How can a small helical protein grip a surface where acidic and basic side chains lie among hydrophobic ones, and where every polar contact must compete with water? That was the problem posed by this site on dTDP-4-dehydrorhamnose 3,5-epimerase, from the Terrabacteria group.

The target's sequence was: MKLIKTELDDCYIIEPDKFGDERGYFSPFFIEKQLKDNNINFGAVVQCNRSLSSKGIVRGLHFQKNPKCQAKIVECLNGSVLDVVLDLREGSNTFGKWTSVLLTPENGRQLFVPRGFAHGFVSLEDNTLFQYLVDNDYSKEDEEGILWNDPDLNIDWKLEEYGIDNPILSDKDQNNKMFKDCPIFFKKGEI

The starting minibinder, 89 residues long, was: SISPKKLEDKIVERLEKILSDENARGSQYIEAMATIPVHMRIYKDNPEVMKMLEKYKDFVEENRKDIENMDKLSEEEINKIIEKLKKLK

Predicted starting complex, target first:
Amino acid sequence: MKLIKTELDDCYIIEPDKFGDERGYFSPFFIEKQLKDNNINFGAVVQCNRSLSSKGIVRGLHFQKNPKCQAKIVECLNGSVLDVVLDLREGSNTFGKWTSVLLTPENGRQLFVPRGFAHGFVSLEDNTLFQYLVDNDYSKEDEEGILWNDPDLNIDWKLEEYGIDNPILSDKDQNNKMFKDCPIFFKKGEI
Amino acid sequence: SISPKKLEDKIVERLEKILSDENARGSQYIEAMATIPVHMRIYKDNPEVMKMLEKYKDFVEENRKDIENMDKLSEEEINKIIEKLKKLK
């Protein structure tokens, strides 16, 4: 297992080991002991989710508030996504900063999304199969969102580069709060 | 729709930025090049874009070992890779 630092504190790209030849490959894609030994603060796997999306679908930015905040390990099993994360932890050196990572079956990359981050992605191709692990229960009452195209965050979704003229979002995701209007949801060291 | 030239400029700029970053690792460079297969699937019906993308696909394959071991390369060796990249444009 290889870890690559992102620009955001405590947020890592994970490259699982992949063993193969021309017949195919074998890859242990989640090894709890390796995560713990490398100080990746992911709790126990509580739930695993999958979504299927067409090209140009945007989902996010999403998170759950305390007491049901979640860490995530996310990956793309078919197609491709540009994955986006935003640090919401007051006191972090990267508070209010975002980064993006290309996730594909071919690069085999996962993203570790710490507790206190908002998460989203854009589906770059049809039949994009996205999978993620979470370390806390789903809680509808604790669901929150931040506007995907917030003018101050100015997230670069690379839509023109990937030929997406008209991104498609749910009504809820299109109408989330702007970052400037959000309270402080998290303090680093308390989650 | 993005023009072949504009897409090429983005590919080259991304790669040059990583190669100029003294803290960059070979995996970050390979990640930037991983966009090429995605672009090829998206633009499969555009011959001009596909012809341009094939140049960079071939560049990656030709230089894969050096790129994967970029942290072990001298500044001069890295500059040779940058010069090869500039000649493709």

Every structure and effect on binding here was a computed estimate, plausible perhaps, but never measured. Each variant was built on the best design so far, the reference, and compared with it. Edited residues always belonged to the binder.

The first variant had isoleucine in place of Leu7, a first-helix residue that grazed target Glu161. Its predicted binding underperformed the reference. Ile7 made no lasting contact, and binder Glu31 lost its salt bridge to target Arg109, perhaps because the different branching shifted the helices.

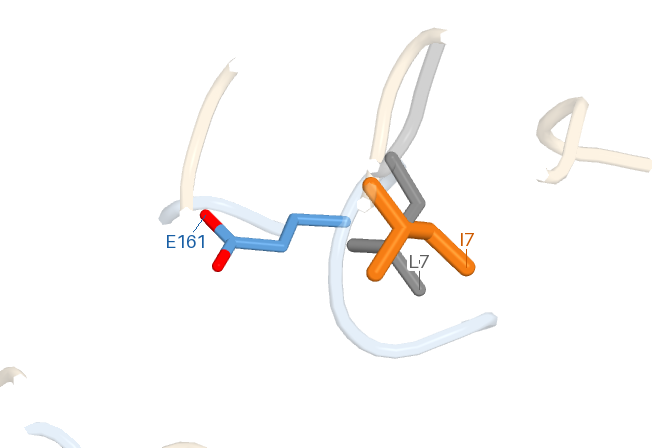
Isoleucine in place of Leu7 near target Glu161, with the old side chain gray, the new one orange and target residues blue. The close-ups each come from a single predicted structure, whose polar contacts are dashed; the text goes by what most predictions agree on, which may be fewer bonds.

Next came threonine in place of loop residue Ser27, and aspartate in place of Glu31 in the second helix. The serine had touched target Ile4 and made a backbone hydrogen bond to target Arg109, the glutamate's partner. Predicted affinity stayed level, and the reference stood. The Ile4 contact and salt bridge survived, apparently enough without the hydrogen bond or the packing against Arg109.

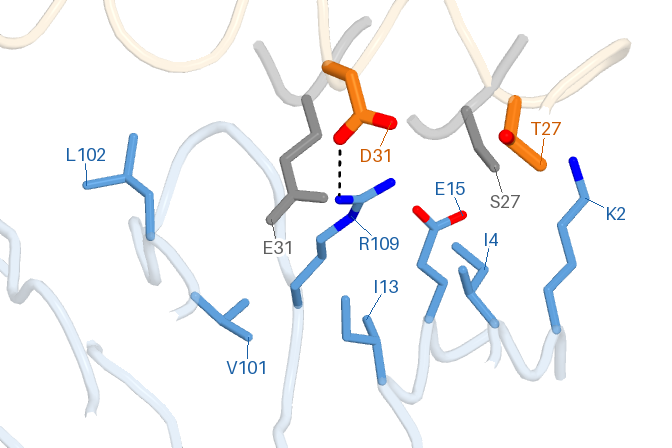
Threonine and aspartate in place of Ser27 and Glu31, with target residues including Ile4 and Arg109.

Glycine in place of Lys10 came with glutamine in place of Val38. The first-helix lysine had rested against target Glu161, the second-helix valine against target Ser80, Leu124 and Tyr162. The pair was predicted to leave the binder holding far less tightly. Gln38 hydrogen-bonded to Ser80 but lost Leu124, Gly10 lost Glu161, and binder Thr35 left target Leu102. Either a helix loosened by glycine or a larger, polar group at 38 could have been responsible.

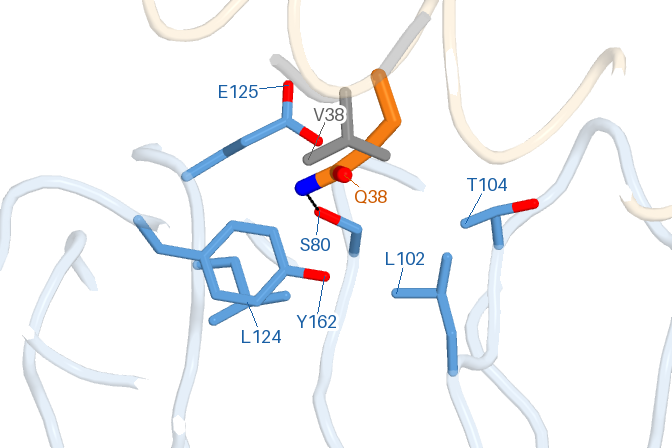
Glutamine in place of Val38, with target residues including Ser80, Leu124 and Tyr162.

Then came glutamate in place of Ala24, a loop residue without a regular partner. Modelled binding improved, and this variant became the reference. Glu24 formed a salt bridge with target Arg109. Binder Arg25 gained a backbone hydrogen bond to target Lys2, and binder Ser27 bonded to target Lys2 and Glu15, although binder Thr35 loosened from target Leu102. The new charge pair probably anchored the loop.

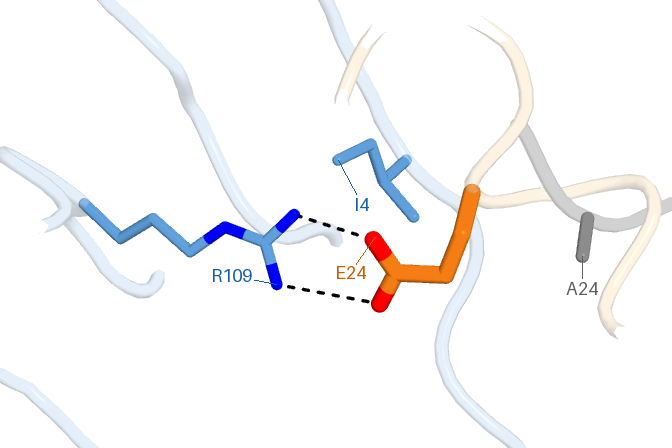
Glutamate in place of Ala24 near target Ile4 and Arg109, with the old binder laid onto the new pose.

Lysine in place of Pro37, in the second helix, accompanied lysine in place of Arg64, in the third. Neither old residue had consistently touched the target. The expected effect was much stronger binding, and both edits entered the reference. The contacts did not explain it: neither lysine found a steady partner, and binder Ala34 left target Glu106. Removing proline may have steadied the helix, but neither edit was tested alone.

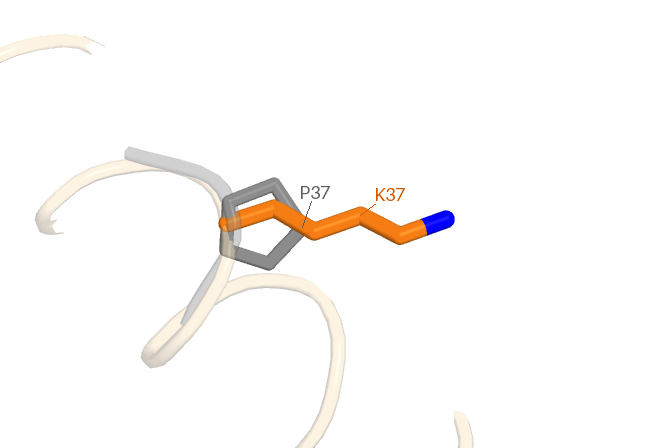
Lysine in place of Pro37, with no target residue close enough to draw.

Another variant had glycine in place of Ser1, which brushed target Glu160, and arginine in place of Val38, which lay against target Ser80 and Tyr162. Its computed binding fell far below the reference. Gly1 stayed peripheral, while Arg38 traded the valine's contacts for salt bridges to target Glu106 and Glu125. The loop rearranged too, losing the hydrogen bonds from binder Arg25 and Ser27. Added charge pairs apparently could not replace the earlier fit.

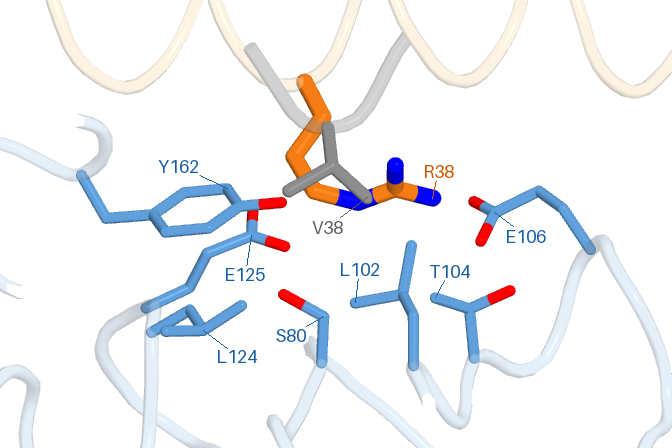
Arginine in place of Val38, with target residues including Ser80, Glu106, Glu125 and Tyr162.

Valine in place of Ile42 shortened a second-helix side chain lying against target Tyr162. The result was parity in predicted affinity, and the edit was not kept. Valine still reached the tyrosine, so the extra carbon seemed dispensable.

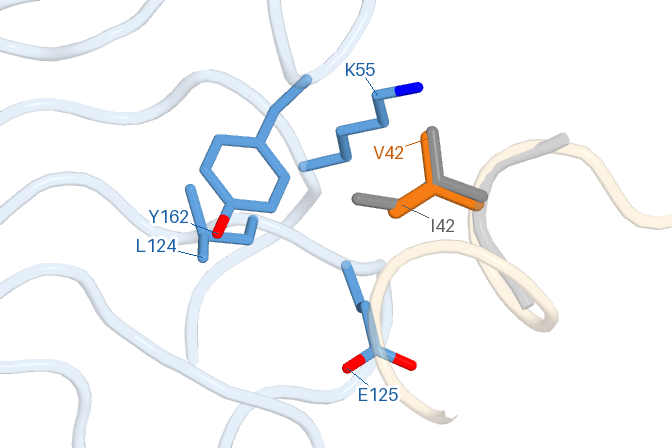
Valine in place of Ile42, near target Lys55, Leu124, Glu125 and Tyr162.

Isoleucine in place of Leu7, beside target Glu161, returned with glutamate in place of Arg41, which had bridged from the second helix to target Glu106 and Glu125. Together they were predicted to loosen the grip. Ile7 again lacked a partner, and Glu41 faced Glu125 with like charge, although binder Lys37 picked up Glu106. Repulsion was plausible, but the isoleucine had already hurt alone, leaving the glutamate's share uncertain.

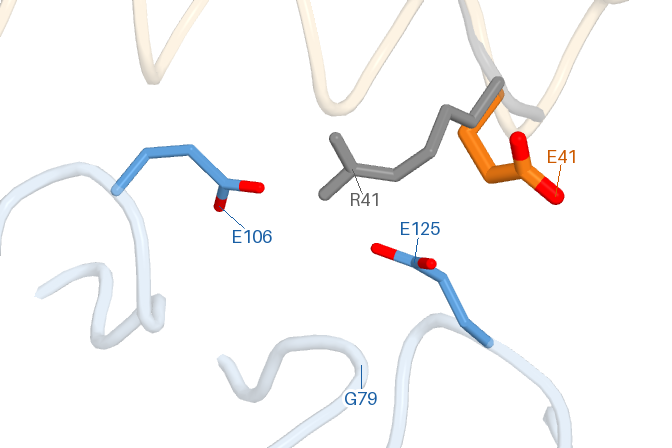
Glutamate in place of Arg41, near target Gly79, Glu106 and Glu125.

Aspartate in place of Glu68 altered a third-helix position with no lasting target contact. Modelled binding persisted essentially unchanged, and the reference stayed. The aspartate also found no partner, and presumably offered much the same chemistry.

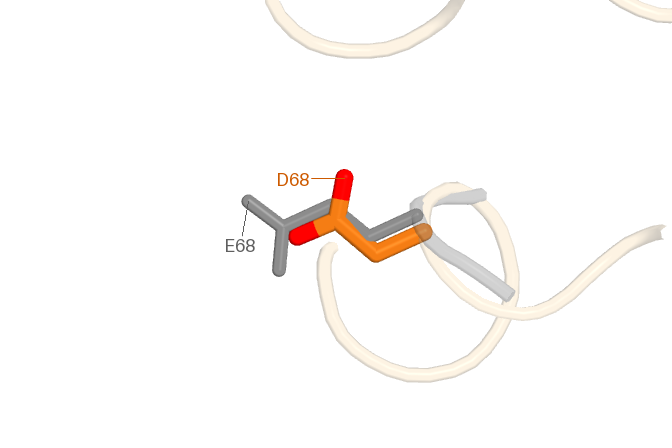
Aspartate in place of Glu68, with no target residue close enough to draw.

In the second helix, tyrosine in place of Thr35 came with phenylalanine in place of Tyr43. The threonine had skimmed target Leu102, while Tyr43 had hydrogen-bonded to the backbone of target Glu161 and Gly163. Expected binding was neither stronger nor weaker, and neither edit was kept. Tyr35 leaned on Leu102 and bonded to Glu161, whereas Phe43, lacking the hydroxyl, simply rested on Gly163. Gains and losses may have cancelled.

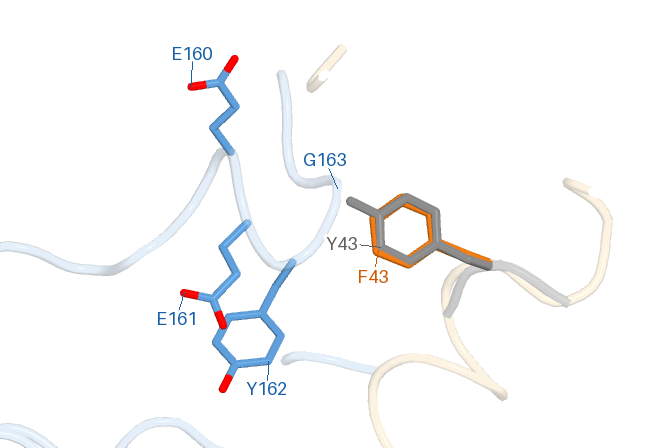
Phenylalanine in place of Tyr43, beside target Glu160, Glu161, Tyr162 and Gly163.

Isoleucine in place of Asn23, a loop residue grazing target Ile4 and Lys5, was paired with leucine in place of Val38, the neighbor of target Ser80 and Tyr162. Predicted binding greatly underperformed the reference. Ile23 had no steady partner. Leu38 additionally reached target Leu102 and Glu125, but binder Lys10 left target Glu161, and binder Tyr43 lost its bond to target Gly163. Extra bulk may have displaced the helix.

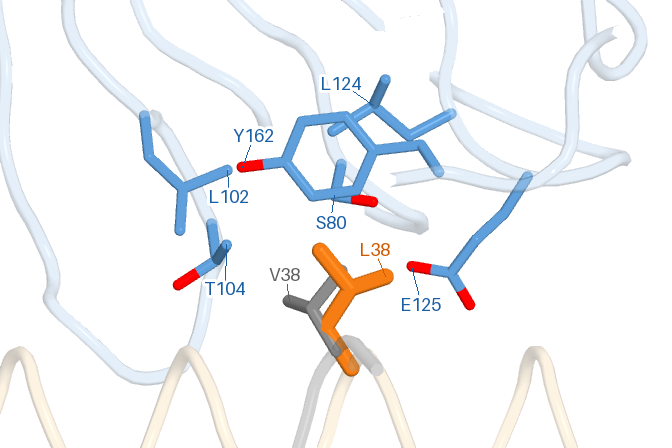
Leucine in place of Val38, with target residues including Ser80, Leu102, Glu125 and Tyr162.

Proline in place of Glu24 changed the loop residue paired with target Arg109. The outcome was a loss of predicted affinity. Proline only brushed target Lys2, which supported a role for the salt bridge, though its rigid backbone could also have mattered.

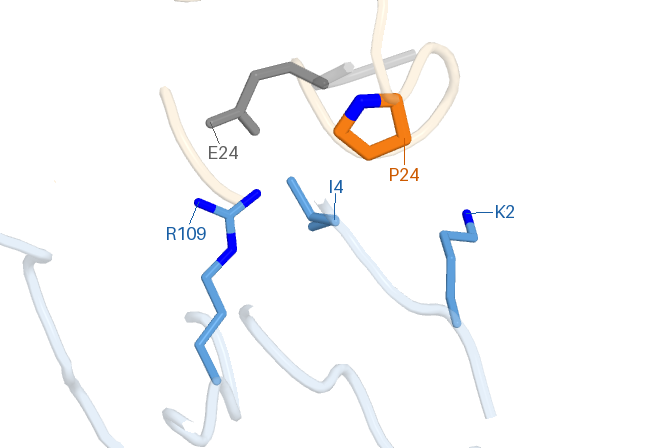
Proline in place of Glu24, near target Lys2, Ile4 and Arg109.

Glutamine in place of Ser27 lengthened the loop residue bonded to target Lys2 and Glu15. This was expected to leave the binder attached less tightly. Gln27 touched Glu15 without either hydrogen bond, and binder Arg25 lost its bond to Lys2. The longer side chain probably did not suit the spacing.

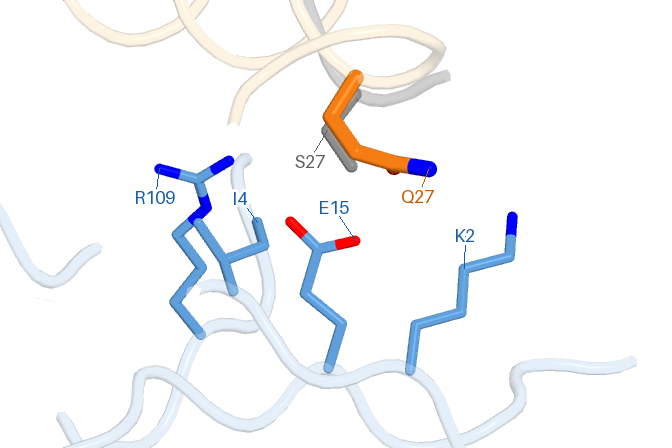
Glutamine in place of Ser27, near target Lys2, Ile4, Glu15 and Arg109.

Serine in place of Lys6 changed a first-helix residue salt-bridged to target Glu160. Computed binding held roughly steady, and the reference remained. Serine made no lasting contact, suggesting that the bridge was worth little, as is common where water competes.

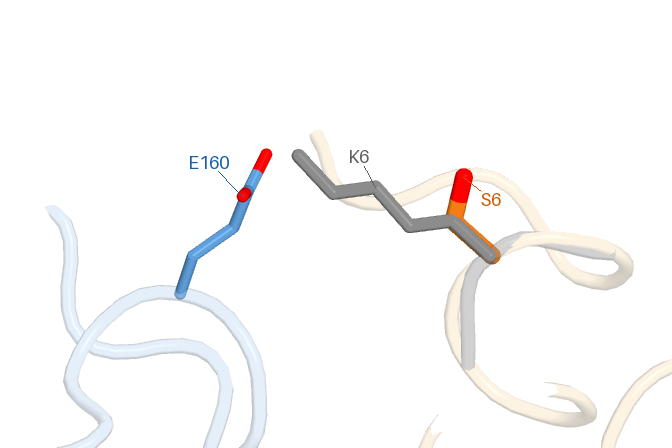
Serine in place of Lys6, near target Glu160.

Isoleucine in place of Asn23, the loop residue lightly touching target Ile4 and Lys5, was also tried alone. The predicted effect was weaker binding. Ile23 settled against Ile4, so the contacts offered no explanation; perhaps asparagine better suited the loop's shape. The loss was smaller than with Leu38 present, suggesting that the leucine had done harm of its own.

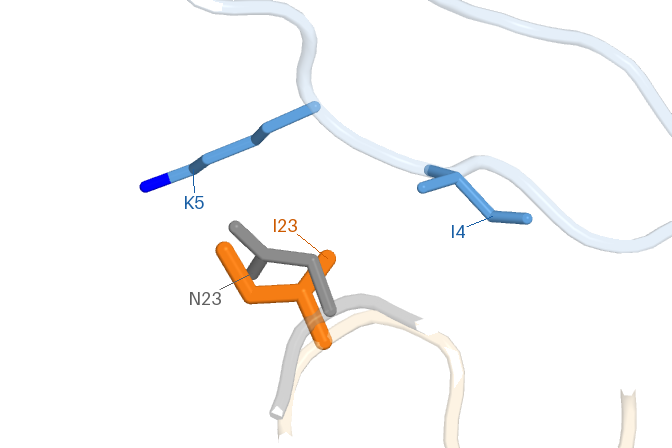
Isoleucine in place of Asn23, near target Ile4 and Lys5.

The best design was therefore the fifth variant, carrying glutamate in place of Ala24 and lysines in place of Pro37 and Arg64. It was predicted to bind far better than the start, with a confidently modelled interface.

Its sequence was: SISPKKLEDKIVERLEKILSDENERGSQYIEAMATIKVHMRIYKDNPEVMKMLEKYKDFVEENKKDIENMDKLSEEEINKIIEKLKKLK

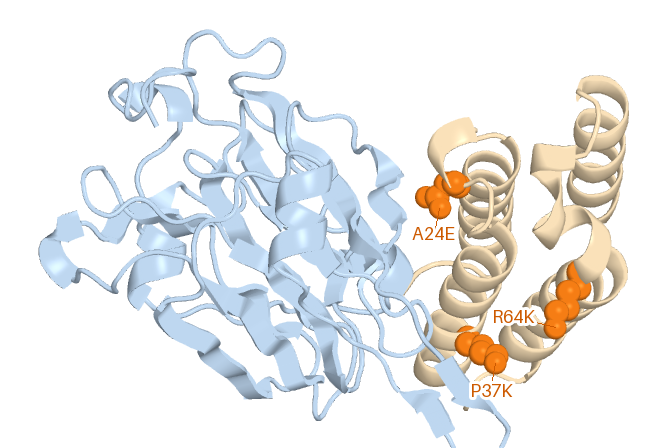
The final complex, with the target pale blue, the binder pale orange and side chains that differ from the start as orange spheres.

So what did this target want? In the binder's loop, the predictions favored an acid at 24 facing target Arg109, a small hydrogen-bonding residue at 27, and asparagine over isoleucine at 23. In the second helix, they favored compact valine at 38 and accepted isoleucine or valine at 42, both positions meeting target Tyr162. Around these, binder Glu31 and Arg41 met opposite charges, while binder His39 and Tyr43 supplied hydrogen bonds, though none was tested alone. Lysines at 37 and 64 were favored as a pair, possibly for ridding the helix of proline.

The predictions argued against isoleucine at 7, proline at 24 and glutamine at 27. The largest predicted losses all involved a bigger side chain at 38, although always alongside another edit.